The target was a bacterial CopG family transcriptional regulator: MNNPEEEFILQVHPRPNETVSLEIPKDTLESLKKIADSRDMSRDALLKFYIGQGLRQDVAKLFSNRVLEATAQVLAKHIQSEAEISDILQEIRSQTNF

The starting binder was a 73-residue minibinder: SRRIVAYDVAGELEADFRKLARILRRYARESRDEGLRRALEDWAARLAGGNVMEEMLGPAYPPLKEPVYVVFN

This is the structural model for those sequences.
Amino acid sequence: MNNPEEEFILQVHPRPNETVSLEIPKDTLESLKKIADSRDMSRDALLKFYIGQGLRQDVAKLFSNRVLEATAQVLAKHIQSEAEISDILQEIRSQTNF
Amino acid sequence: SRRIVAYDVAGELEADFRKLARILRRYARESRDEGLRRALEDWAARLAGGNVMEEMLGPAYPPLKEPVYVVFN
Repeated sequence: MNNPEEEFILQVHPRPNETVSLEIPKDTLESLKKIADSRDMSRDALLKFYIGQGLRQDVAKLFSNRVLEATAQVLAKHIQSEAEISDILQEIRSQTNF
Repeated sequence: SRRIVAYDVAGELEADFRKLARILRRYARESRDEGLRRALEDWAARLAGGNVMEEMLGPAYPPLKEPVYVVFN
């Protein structure tokens, strides 16, 4: 359910919608309202922004895990030692946000 | 005109993929195994090239470049 102003800007990839209802603690809702007001957003817009931000971060992490798995497969084709492969992957994890 | 809020997930992932590519290239330079060296250089080049995100996400997840939320005053 988009208002006309949002349709002006966000018609890149329209997708079907479904309504969900959630119970949220009152103090959390008060904090959400304060933040939304400070950013000149409706509370609903801020909620959608947080959901999108959190979901994108989680999807990015799943994608990064797939890249690490593919990297491990490349290594395993040429390195016999599982300990050596594990050491390489551990260094990668320590130097990246994977 | 309107305020736009953007989240740059693709930019952050590209930086991490460049770091991974640099690590893999270091291992390739240290390797005496020519097959391993070539495989690591090839994989590193693909990671740095950026197409990996579209190839690995598949249809089940929204595109990471999608979309900014617009705040109306």

The site was largely helical, running from target Arg56 past the nonpolar Phe63 and Val67 to His78, Glu91, Ile92 and the terminal Phe98. The binder met it mainly through four helices. All structures and binding outcomes here were computed rather than measured. Each variant was made from the current lead, initially the starting binder, and its substitutions were carried forward only where stated.

With Leu20→Ile and Pro63→Ile, the binder was predicted to bind more tightly. In helix 1, Ile20 kept the leucine's contacts with target Ile92 and Phe98. In helix 4, Ile63 reached target Leu55, where proline had lacked a steady partner, although binder Tyr61 lost target Val59 and Leu62. A better nonpolar fit may have helped, but neither substitution was tested alone. Both were carried forward.

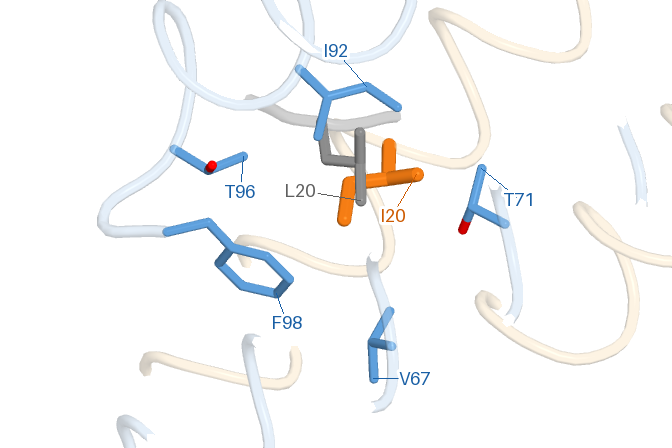
Leu20→Ile, with the old side chain gray, the new one orange, and target Val67, Thr71, Ile92, Thr96 and Phe98 blue. Dashes in these pictures mark polar contacts in a single prediction; the discussion ignores those that don't recur across predictions.

All told, the Asp16→Ile variant had weaker computed binding than the current lead. Either side chain in this helix 1 position lay against target Thr96 and Phe98, but only aspartate could hydrogen-bond to the backbone of target Asn97. Binder Phe17 and Ile20 also lost contact with target Phe98, suggesting that the bond helped hold the target's tail in place.

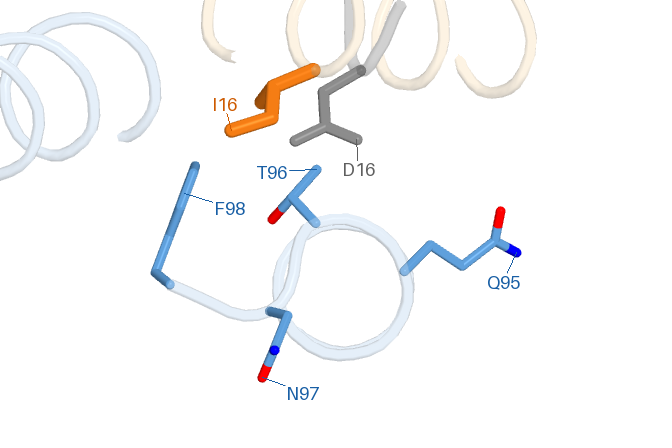
Asp16→Ile beside target Gln95, Thr96, Asn97 and Phe98.

The binder carrying Leu36→Ala and Val52→Ile matched the current lead in predicted binding. The shorter Ala36, in helix 2, retained target His78 but no longer reached Ile79. In helix 3, Ile52 only grazed target Phe63, as valine had. The contact with target Ile79 seemed dispensable, unless other changes offset its loss.

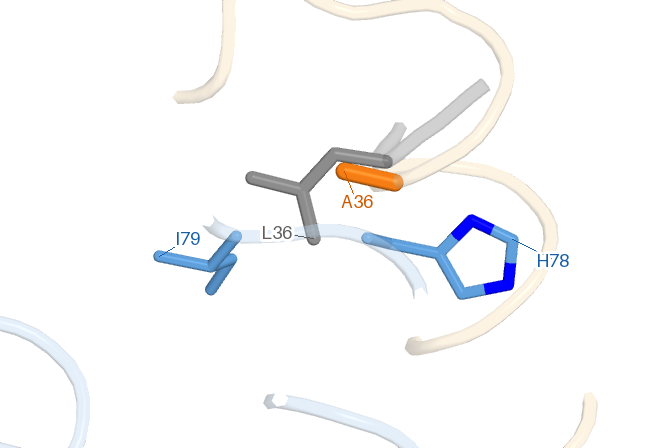
Leu36→Ala with target His78 and Ile79.

Placing Ala6→Asn and Leu57→Met on the binder left modelled binding level with the current lead. Position 6, in strand 1, had no lasting target contact before or after. In helix 3, methionine took over leucine's contact with target Phe63, consistent with one nonpolar side chain standing in for another of similar size.

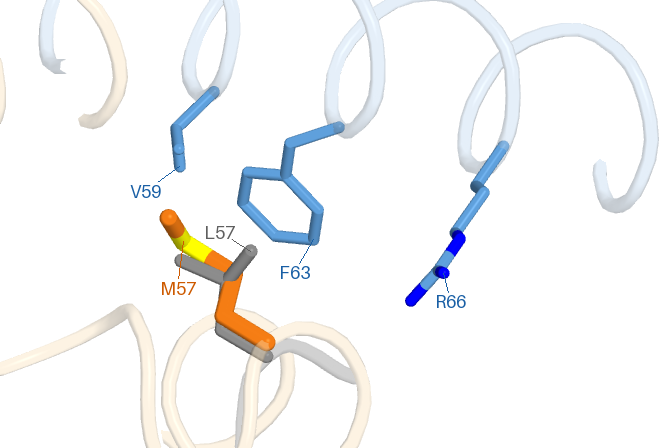
Leu57→Met among target Val59, Phe63 and Arg66.

Next came Gly35→Leu, which tended to leave predicted binding alone. Despite its bulk, leucine at this helix 2 position merely brushed target His78, as glycine had, so it probably buried little additional surface.

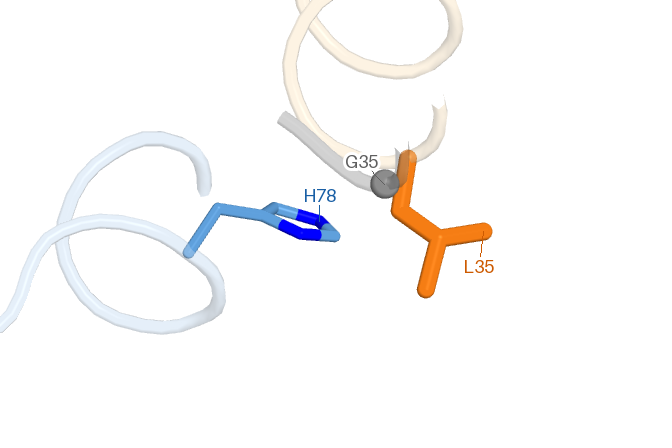
Gly35→Leu near target His78.

With Gly35→Ser and Ile63→Asn, the binder was predicted to bind about as tightly as the current lead. Ser35 hydrogen-bonded to target His78, while Asn63 gave up target Leu55 and bonded through its own backbone to target Arg15. The pose shifted: binder Ile4 and Tyr7 gained contacts, binder Phe17 and Met53 left target Phe63, and binder Met56 lost its backbone bond to target Arg66. These gains and losses may have cancelled.

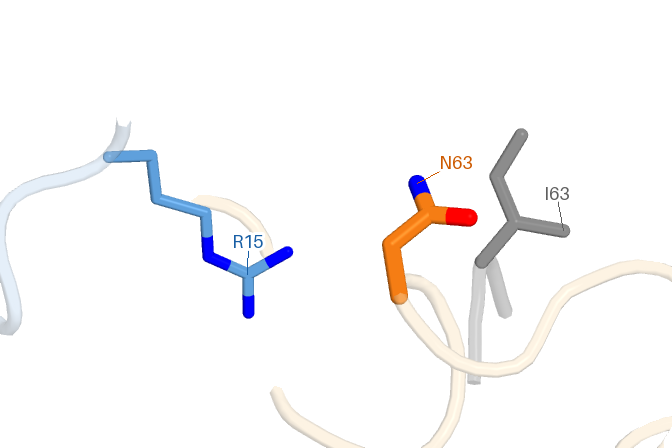
Ile63→Asn near target Arg15, with the old binder overlaid on the new pose.

Overall, the Ala6→Met variant was no different in computed binding. The longer side chain extended from strand 1 just far enough to skim target Leu10, apparently too marginal a contact to matter.

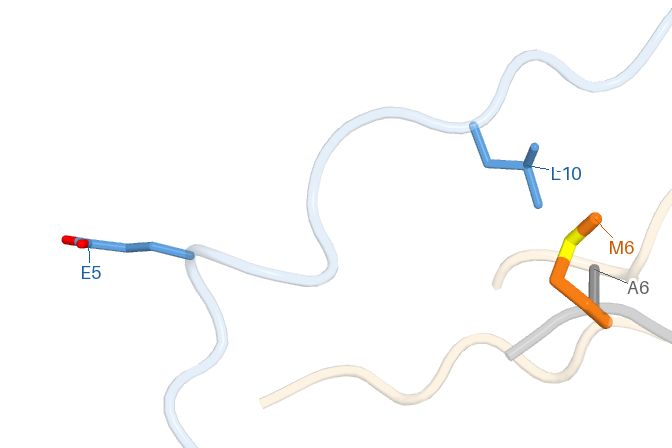
Ala6→Met with target Glu5 and Leu10.

The binder carrying Arg26→Val and Tyr27→Gly underperformed the current lead in predicted binding. In helix 1, Arg26 had formed a salt bridge with target Glu91, while Tyr27 had rested against target Ile88 and Glu91 and hydrogen-bonded to the latter. Neither replacement engaged the target steadily. Stripping the glutamate of these partners probably contributed, and glycine can also destabilize a helix, but the cost could not be divided between the substitutions.

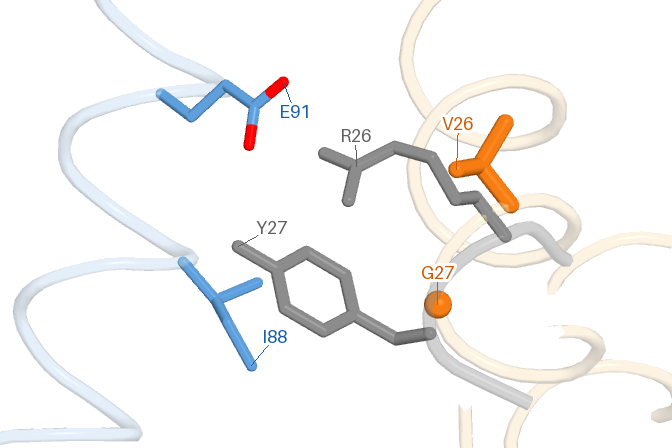
Arg26→Val and Tyr27→Gly with target Ile88 and Glu91.

Placing Met56→Asp and Lys65→Met on the binder sent modelled binding far below that of the current lead. Met56, in helix 3, had lain against target Phe63 and bonded through its backbone to target Arg66. Aspartate scarcely reached the ring and did not keep the bond. The pose moved, separating binder Trp43 from target Val74 and binder Met53 from target Phe63. A carboxylate beside this nonpolar surface was a plausible cause, since position 65, in helix 4, had no steady contact in either form, but it was not tested alone.

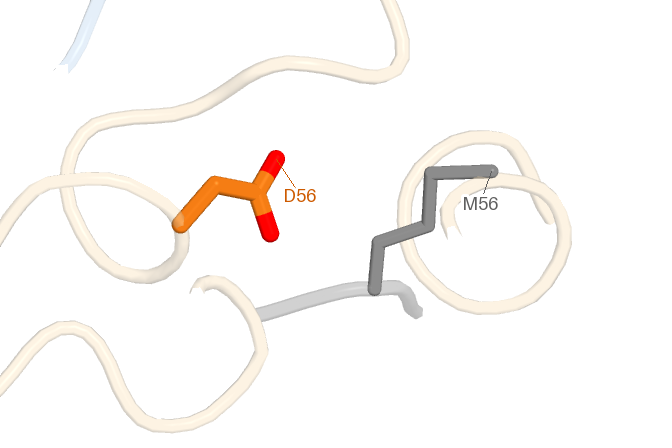
Met56→Asp, with the old binder overlaid on the new pose and no target residue close enough to draw.

Next came Phe17→Leu, which greatly improved predicted binding. Leucine in this helix 1 position touched the same target residues as phenylalanine: Phe63, Val67 and Phe98. Helix 3 meanwhile gained contacts, with binder Val52, Met56 and Leu57 meeting target Phe63, Arg66 and Val59, respectively. The smaller side chain may have fitted better between the target's aromatic rings, letting helix 3 settle closer. This variant became the current lead.

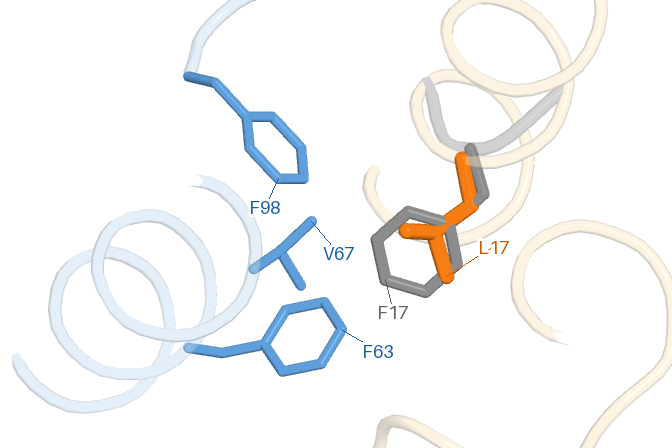
Phe17→Leu among target Phe63, Val67 and Phe98.

With Ala60→Pro, the binder was expected to bind just as tightly as the current lead. Alanine had rested on target Val59, which proline touched only lightly. The position lay near the start of helix 4, where proline is often tolerated.

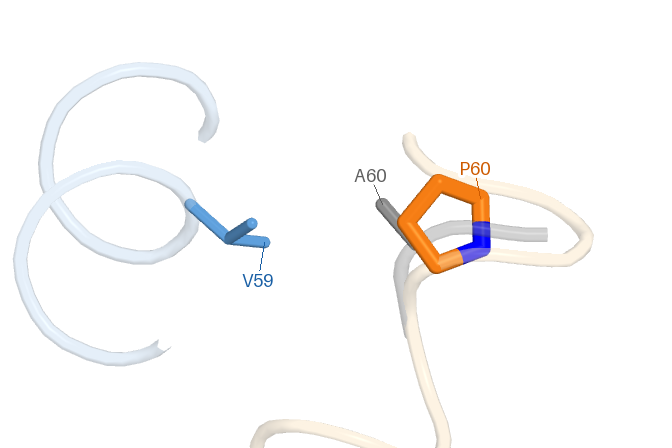
Ala60→Pro beside target Val59.

On balance, the variant with Asp33→Ser and Ile63→Val showed no real change in computed binding. Loop position 33 lost only a glancing contact with target His78. Val63 preserved isoleucine's contacts with target Leu55, Arg56 and Val59, suggesting that the smaller branched side chain sufficed.

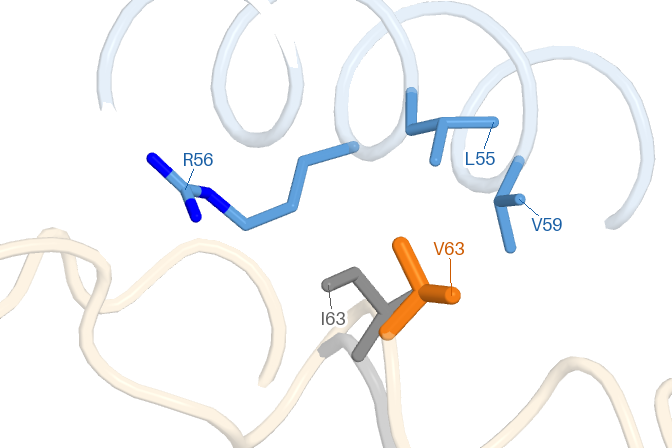
Ile63→Val with target Leu55, Arg56 and Val59.

The binder carrying Arg2→Lys equalled the current lead in predicted binding. This substitution conserved the positive charge at a loop position where neither residue made a persistent target contact.

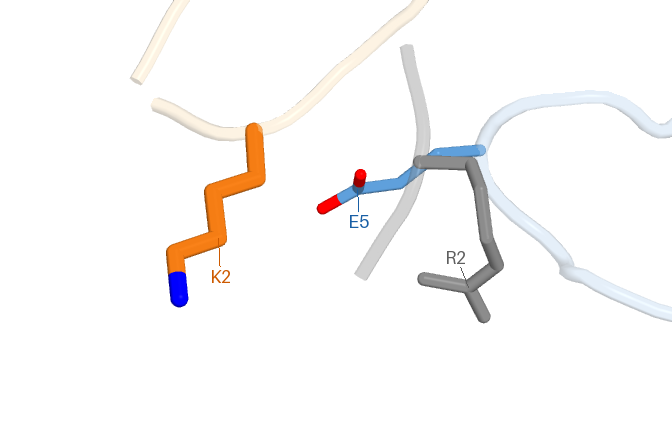
Arg2→Lys near target Glu5, with the old binder overlaid on the new pose.

Placing Asp8→Thr and Val52→Leu on the binder raised modelled binding above that of the current lead. Loop position 8 still had no steady partner, and Leu52 lay against target Phe63 as valine had. Binder Leu24 gained target Thr71 and binder Leu64 gained target Arg56, while binder Met56 and Ile63 lost some packing. Leucine may have covered the aromatic ring better, but the contacts did not clearly explain the gain or single out either substitution. Both were carried forward.

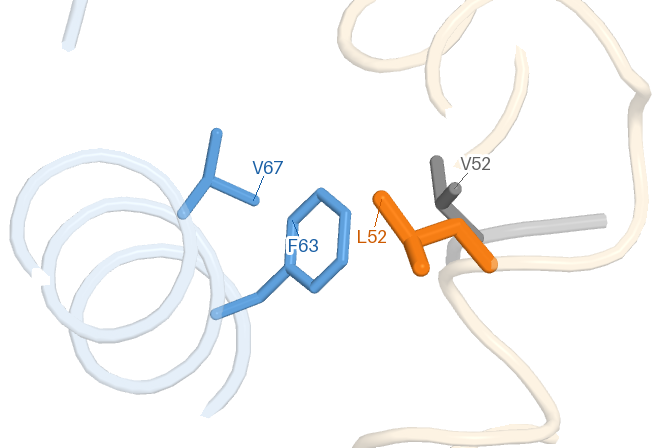
Val52→Leu beside target Phe63 and Val67.

Next came Ile23→Gln, which left predicted binding about the same. In helix 1, glutamine kept contact with target Ile92 and Gln95 but not Glu91. Its methylene groups may have supplied enough packing at this partly polar patch.

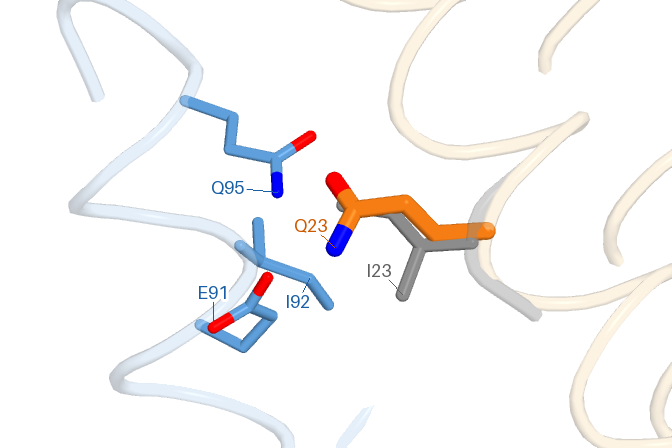
Ile23→Gln with target Glu91, Ile92 and Gln95.

With Met56→Ser and Val68→Leu, the binder was predicted to bind about as tightly as the current lead. Ser56 kept both the contact with target Phe63 and the backbone bond to target Arg66, and added a side-chain hydrogen bond to that arginine. In strand 2, Leu68 rested on target Arg56 as valine had. Position 56 thus seemed not to need methionine's bulk, so size alone was unlikely to explain the aspartate variant.

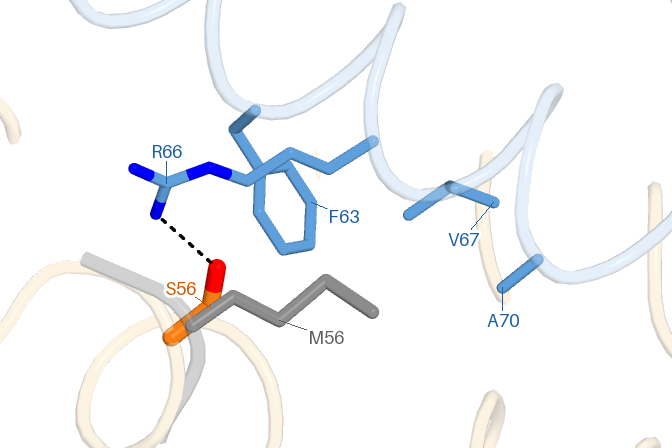
Met56→Ser among target Phe63, Arg66, Val67 and Ala70.

The best design overall combined Asp8→Thr, Phe17→Leu, Leu20→Ile, Val52→Leu and Pro63→Ile. It had a confidently modelled interface and was predicted to bind far better than the starting binder.

Its sequence was: SRRIVAYTVAGELEADLRKIARILRRYARESRDEGLRRALEDWAARLAGGNLMEEMLGPAYPILKEPVYVVFN

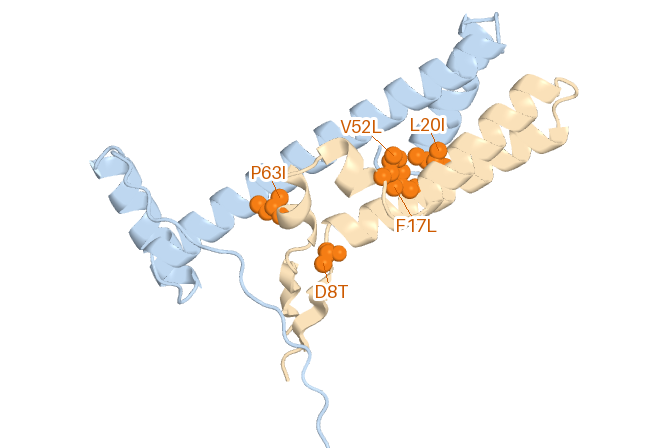
The final complex, with the target pale blue, the binder pale orange and side chains that differ from the start as orange spheres.

Taken together, the predictions favored an aliphatic binder surface around target Phe63, Val67, Ile92 and Phe98, supplied by Leu13, Leu17 and Ile20 in helix 1 and by Leu52, Met53, Met56 and Leu57 in helix 3. The clearest single preference was leucine over phenylalanine at position 17. Alongside this core, binder Trp43, which was never varied, covered target Ala70, Thr71 and Val74, and binder Ile63 and Leu64 lay against target Arg56, although position 63 also accepted valine or asparagine in paired substitutions.

At the margins, the predictions favored specific polar partners: binder Asp16 for the backbone of target Asn97, and binder Arg26 with Tyr27 for target Glu91. Binder position 56 accommodated methionine or serine, both of which engaged target Phe63 and Arg66, while the substitutions tried at binder positions 2, 6, 23, 33, 35, 36 and 60 made little difference. The changes to avoid were trading Asp16 for a nonpolar residue such as isoleucine, removing Arg26 and Tyr27 together and, above all, introducing aspartate at position 56, at least in combination with Lys65→Met.